Target, a PemK/MazF family toxin from Haloarculaceae: MFALQQRDVVNLSYDPYRASGTRSAVVIDGMKTPNHPNIGRIYSLVTITKDSSGQYAQHDWTVPLPKDRTQEGKPSLKNDSVITPWGTFNVAPADIDGQYTRLSDNGMKRILLAFKRMLLDDVNTE

Starting binder, a 68-residue minibinder: DDDDEIIFILIYIYNALRSGNRRFSEYYFDYFVDFFAEERGPEDREIIEELMEIVERLAKRFPRFFPP

The two are predicted to dock like this:
């Protein structure tokens, strides 16, 4: 029952956007679902991607995530990466393979700001 | 609560809409809407309907921005 917490960096047993492989992601939030036999808890995650082509770095919502943007005393990420807020998804706990680090507070605040811009500023400008 | 709670609820709804055609039924989508309405009080139904329309437009807009 020690649930994952916001800022935790996890590995998924699958990649929601590819036919095979695994995916690293950041926990945004977790919620307990109602009494449903097939669902007990849902986590909202956002993907971490290497962005080797540089295509995502040019979008205004993309958040740079240098590999050292982790909590003091925790491992760095494998690569300098980016966060793409539109690349968020819900998972069940069974899909999470493990937690291997945790973002710094500043790293998480930048991600949350990007979500606010994506979801709220687009609403206001239309 | 605060602005962060609203953002988290919107993220869950956005994710449900994007995955609901494959993984979540309309039942779970209605649950998220009802949960949001209960937290914001009796006037929130109209606000939630507006937010859902906006989130639906965003979900359709963003398929081309999926991470690799």
């Amino acid at each position: 029952m020690f649930a994952l917490q916001q800022r935790d960096v996890v590995n998924l047993s699958y990649d929601p956007y590819r036919a095979s492989g695994t995916r690293s992601a950041v926990v945004i939030d977790g919620m307990k679902t109602p009494n449903h036999p097939n669902i007990g808890r849902i986590y909202s995650l956002v993907t971490i991607t290497k962005d080797s082509s540089g295509q995502y770095a040019q979008h205004d919502w993309t958040v740079p995530l240098p590999k050292d943007r982790t909590q003091e005393g925790k491992p760095s990420l494998k690569n300098d990466s980016v966060i793409t807020p539109w690349g968020t998804f819900n998972v069940a706990p069974a899909d999470i393979d493990g937690q291997y680090t945790r973002l710094s507070d500043n790293g998480m605040k930048r991600i949350l700001l990007a979500f606010k811009r994506m979801l709220l500023d687009d609403v206001n400008t239309e | 609560d605060d602005d962060d709670e609203i953002i988290f609820i919107l993220i869950y709804i956005y994710n449900a809409l994007r995955s609901g055609n494959r993984r979540f039924s309309e039942y779970y989508f209605d649950y998220f809407v009802d949960f949001f309405a209960e937290e914001r009080g009796p006037e929130d139904r109209e606000i939630i309907e507006e937010l859902m329309e906006i989130v639906e437009r965003l979900a359709k807009r963003f398929p081309r921005f999926f991470p690799p």

The binder's first helix lies across the target's strand residues I28, D29, S44, T88 and N90 and a helix bearing F115, K116 and L119. Its second helix meets the target loop around P34 and H36, and its tail reaches target Y17 and W86.

All structures and binding effects here are computed, with none measured. Mutations always refer to the binder, and each design is compared with the parent, the best design so far.

## Design 1

Is I54R likely to harm binding?

Result: No, likely beneficial, and this design becomes the parent. In helix 3, I54 has no steady target contact. Arginine packs against target L119 and L120 and hydrogen-bonds to the backbone of M118 and D121 as the binder shifts. Its reach and polar tip probably suit this helix end.

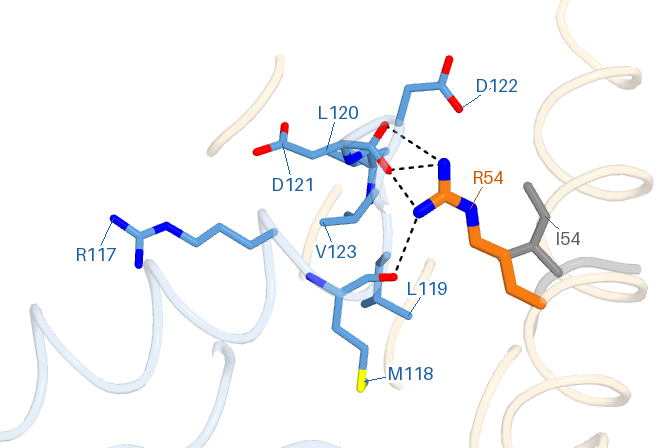
I54R (old side chain gray, new orange) near target M118, L119, L120 and D121 (blue). Only one of the repeated predictions is pictured each time, with dashes for its possible hydrogen bonds; the discussion ignores those that don't recur across predictions.

## Design 2

Would the F8L, N21L, F24G, F62H variant be predicted to bind more weakly or more strongly?

Result: Much more weakly, most likely, so the parent stays. No reliable pose emerges. In the parent, loop residue N21 makes no steady contact, but F8 (helix 1) packs against target I28 and L112, F24 (helix 2) against I39 and I42, and F62 (tail) against W86. Losing these phenylalanines may be costly, though no mutation is isolated.

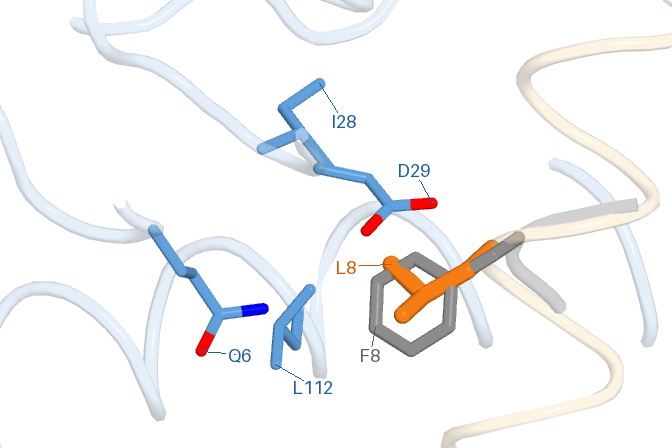
F8L near target I28, D29 and L112.

## Design 3

What is the expected binding outcome of F8Y, N15H, E50S and L51T?

Result: Probably greatly diminished binding, and the set is dropped. The binder cannot be placed confidently. Helix 3 loses only E50's like-charge approach to target D122 and L51's glancing contact with L119. Helix 1 risks more: F8's packing, and N15's hydrogen bonds to target S44, T88 and N90, which a bulkier histidine may not reproduce.

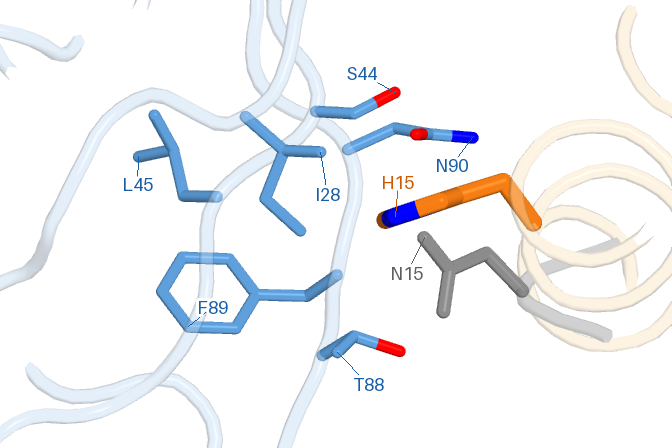
N15H near target S44, T88, F89 and N90.

## Design 4

Does P68Q improve the predicted fit with the target?

Result: No, predicted binding worsens, and the parent stays. Neither residue at the binder's last position touches the target steadily. Elsewhere, binder R23 loses its salt bridge to target D95, but local contacts do not explain why.

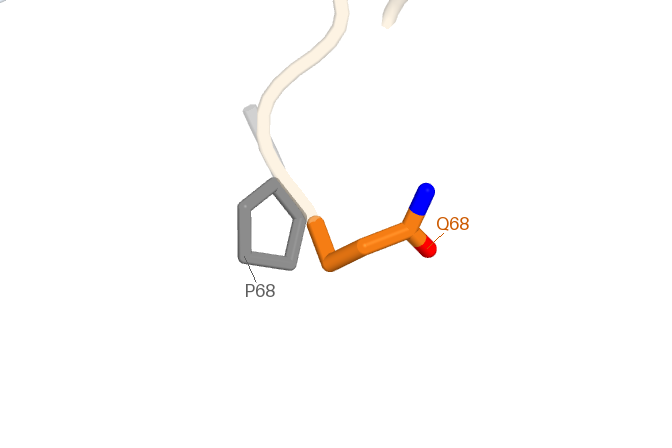
P68Q, with no target residue close enough to draw.

## Design 5

Could R23N, F24G, Y28E and F62H cost the binder some of its predicted grip?

Result: Yes, the modelled grip loosens, and none is kept. Helix 2 gives up R23's salt bridge to target D95, F24's packing around I39 and I42, and Y28's against T33 and H36. In a shifted pose, H62 meets target W61 instead of W86. Stripping helix 2 of contacts is a plausible cause.

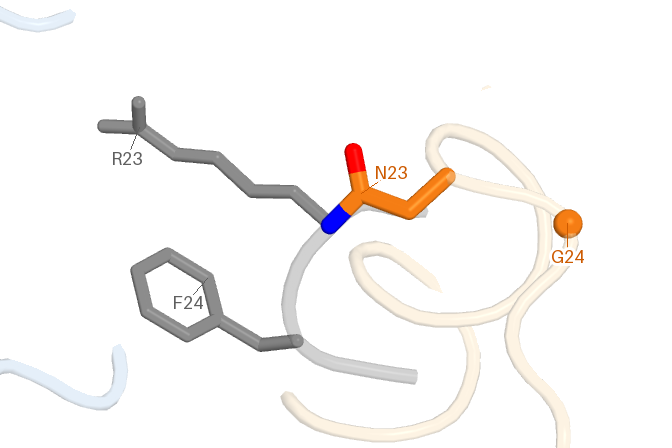
F24G and R23N, with no target residue close enough to draw.

## Design 6

Is Y12F likely to harm binding?

Result: Yes, likely harmful, so tyrosine stays. In helix 1, Y12 hydrogen-bonds to target D29 and the backbone of G30. Phenylalanine packs against target M31, I42 and N90 and bonds to N90 through its backbone, but loses the original bonds, suggesting that the hydroxyl matters.

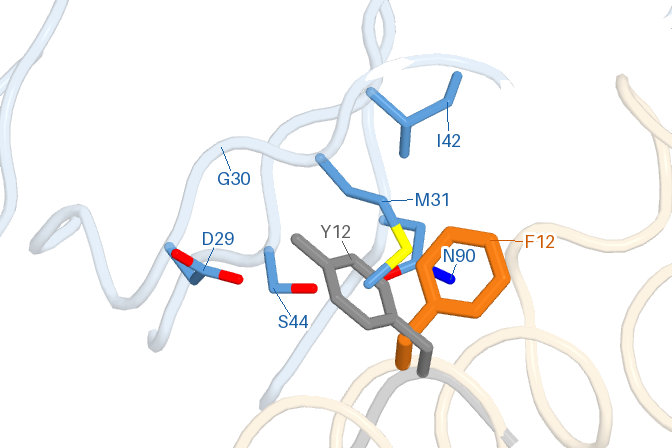
Y12F near target D29, G30, M31 and I42.

## Design 7

Would F65Y be predicted to bind more weakly or more strongly?

Result: More weakly, most likely, and it is dropped. Either ring at this tail position packs against target Y17, Y56, W86 and G87. The added hydroxyl finds no partner, which may be unfavorable among these aromatics, and binder N15 loses its bond to target S44.

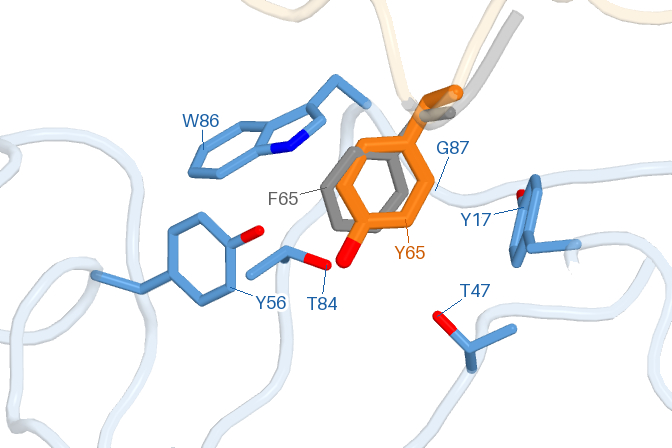
F65Y near target Y17, Y56, W86 and G87.

## Design 8

What is the expected binding outcome of F62V?

Result: Probably diminished binding, so the parent stays. F62 in the tail packs against target Y56, H59 and W86, while valine meets W61 and W86. A short, branched side chain probably covers this ring-rich surface less well.

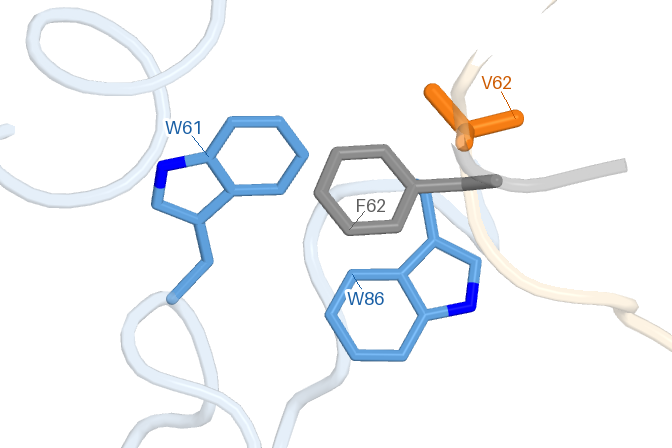
F62V near target W61 and W86.

## Design 9

Does Y27E improve the predicted fit with the target?

Result: No, predicted binding worsens sharply, and Y27 is retained. The variant has no dependable pose. From helix 2, tyrosine packs against target H36 and hydrogen-bonds to the backbone of N35. Glutamate, shorter and charged, probably cannot do both jobs.

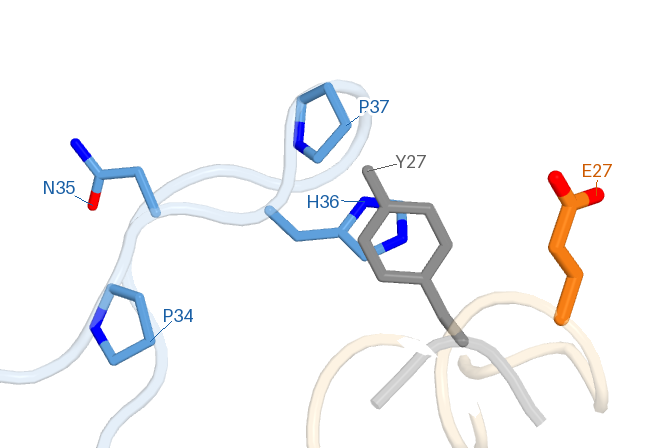
Y27E near target P34, N35, H36 and P37.

## Design 10

Could L10Q, N21T, R23M and Y31W cost the binder some of its predicted grip?

Result: Yes, the modelled grip loosens greatly, and all are discarded. No convincing complex forms. At stake are the packing of L10 (helix 1) against target L120, R23's salt bridge to D95, and the fit of Y31 (helix 2) against M31 and P34. N21 has no steady contact to lose. The blame cannot be divided.

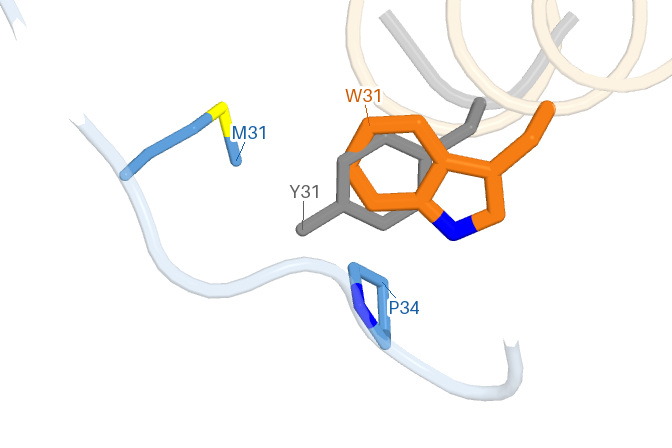
Y31W, laid onto the parent's pose, near target M31 and P34.

## Design 11

Is F8Y alone likely to harm binding?

Result: Yes, likely very harmful, and the parent stays. Placement becomes uncertain. F8 packs against target I28, D29 and L112, where an added hydroxyl may crowd its neighbors or be buried unpaired. This mutation could account for design 3, leaving N15H's effect unknown.

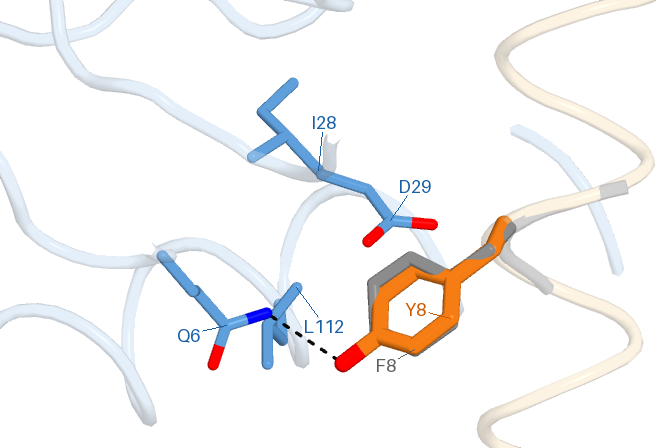
F8Y near target Q6, I28, D29 and L112.

## Design 12

Would R61K be predicted to bind more weakly or more strongly?

Result: More strongly, most likely, making this the new parent. In helix 3, R61 touches target E126, while lysine keeps the positive charge but makes no steady contact. The pose shifts, and binder Y12 gains a hydrogen bond to the backbone of target I42. Any benefit seems indirect.

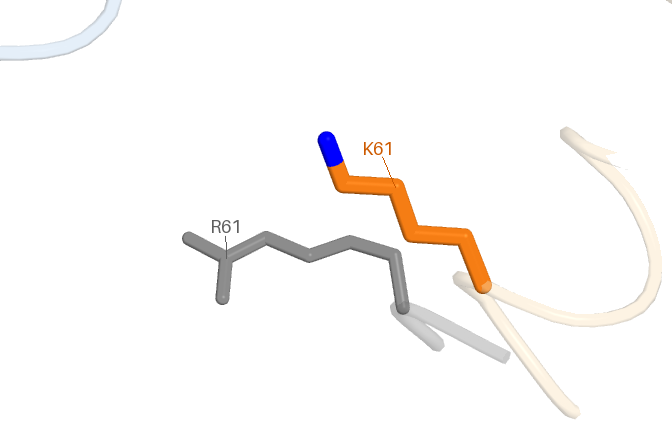
R61K, with no target residue close enough to draw.

## Design 13

What is the expected binding outcome of L10M, Y12L, N15Y and R64V?

Result: Probably diminished binding, so none carries forward. Helix 1 repositions: M10 leaves target L119, L12 packs near I28 and F115, and Y15 packs against W86 and bonds to its backbone. V64 in the tail only grazes target Y17. The new contacts apparently fail to replace the hydrogen bonds of Y12 and N15 to target D29, I42, T88 and N90.

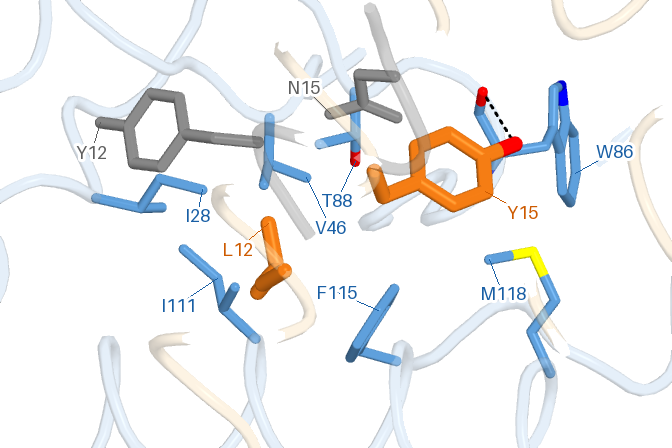
Y12L and N15Y near target I28, W86, T88 and F115.

## Design 14

Does I7L improve the predicted fit with the target?

Result: No, predicted binding worsens, and the parent stays. In helix 1, I7 packs against target F115, K116, L119 and L120. Leucine keeps only F115 and K116 in this shifted pose, so the loss may reflect placement, since both residues are similarly hydrophobic.

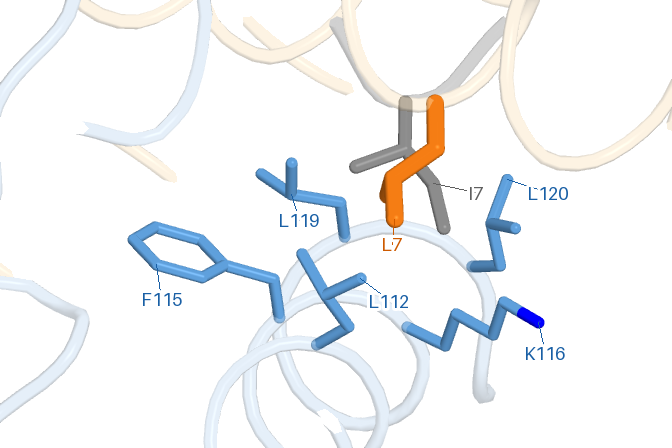
I7L near target F115, K116, L119 and L120.

## Design 15

Could Y31I cost the binder some of its predicted grip?

Result: Yes, the modelled grip loosens, and tyrosine stays. Y31 rests against target P34, whereas isoleucine has no steady contact and the binder moves. Aromatic rings pack well against proline, which may explain the preference.

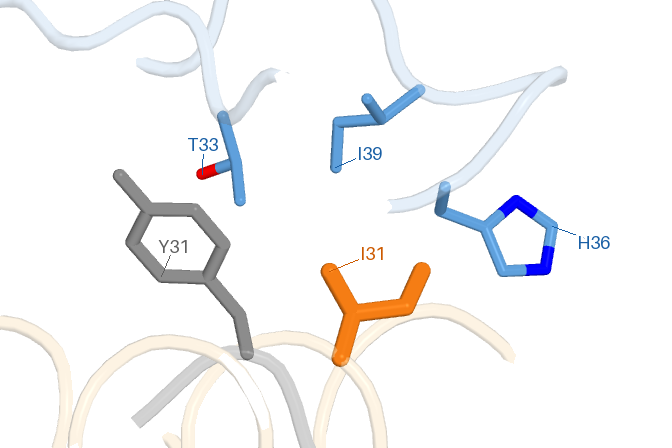
Y31I near target T33, H36 and I39.

## Design 16

Are I7L, F35R, F66R and P68Q together likely to harm binding?

Result: No, likely beneficial, and all pass into the new parent. L7 now keeps isoleucine's contacts, including target L119 and L120. Position 35 in helix 2 has no steady contact before or after. In the tail, R66 only brushes target R18, losing F66's packing there and its backbone bond to P16, while Q68 leaves target Y14.

These contacts do not explain the gain. I7L and P68Q each lowered predicted binding alone, so context seems to matter, but no single mutation can be credited.

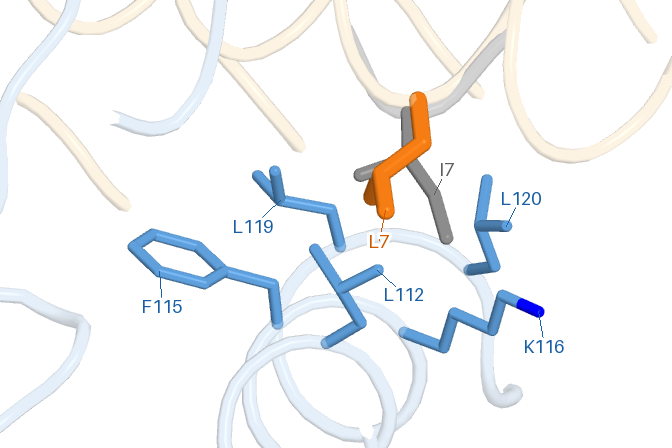
I7L near target F115, K116, L119 and L120.

## Design 17

Would Y12F on this parent be predicted to bind more weakly or more strongly?

Result: More weakly, most likely, so it is dropped. Phenylalanine keeps contact with target I42 and N90 but loses T33, S44 and the hydrogen bond to I42's backbone. As in design 6, the hydroxyl appears useful, although its partner differs.

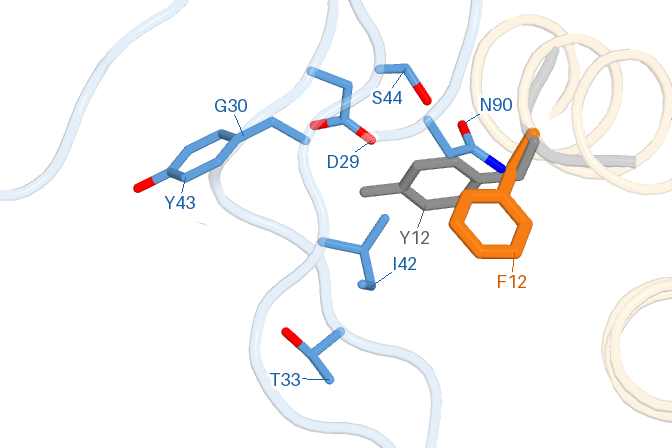
Y12F near target T33, I42, S44 and N90.

## Design 18

What is the expected binding outcome of F8E, A16S, R66N and P67N?

Result: Probably diminished binding, and the parent stays. E8 hydrogen-bonds to target Q6 but gives up packing against I28 and K32 and sits near the like-charged D29. Position 16 in helix 1 still only skims target N90. In the tail, N66 and N67 make marginal contacts, and P67's packing against target Y17 is lost. Repulsion and lost packing may both contribute.

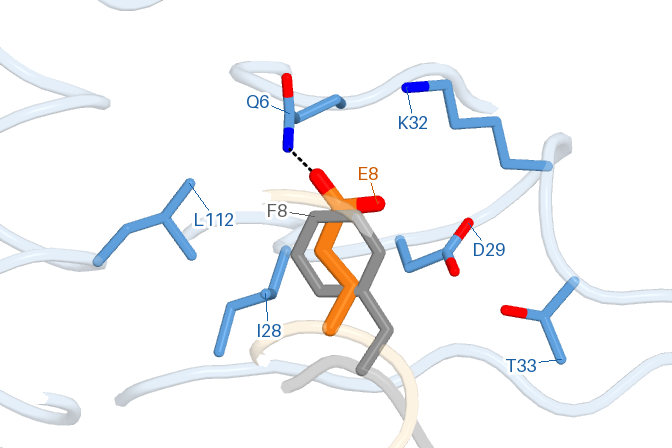
F8E near target Q6, I28, D29 and K32.

## What the predictions favor

Design 16 is the best overall, with a confidently modelled interface and far better predicted binding than the start. It carries I7L, F35R, I54R, R61K, F66R and P68Q.

Final binder: DDDDEILFILIYIYNALRSGNRRFSEYYFDYFVDRFAEERGPEDREIIEELMERVERLAKKFPRFRPQ

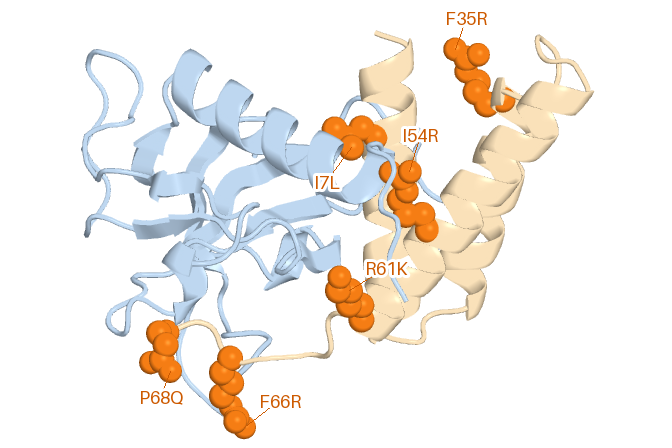
The final complex, with the target pale blue, the binder pale orange and the changed side chains as orange spheres.

On helix 1, the predictions favor an aliphatic residue at 7 against target F115, L119 and L120, phenylalanine at 8 beside I28, and tyrosine at 12 with its hydroxyl available for bonding. Binder N15 and R18 supply hydrogen bonds around target T88, and D4 pairs with target K116, though none of these is tested alone.

On helix 2, tyrosines at 27 and 31 suit the target's P34 to P37 loop, supported by binder F24 and Y28. On helix 3, arginine at 54 reaches the backbone of target D121, and lysine is preferred at 61. In the tail, phenylalanines at 62 and 65 suit the surface around target W86.

The predictions argue against adding a hydroxyl at 8 or 65, removing it at 12, putting glutamate at 27, or replacing the rings at 31 and 62 with short, branched side chains.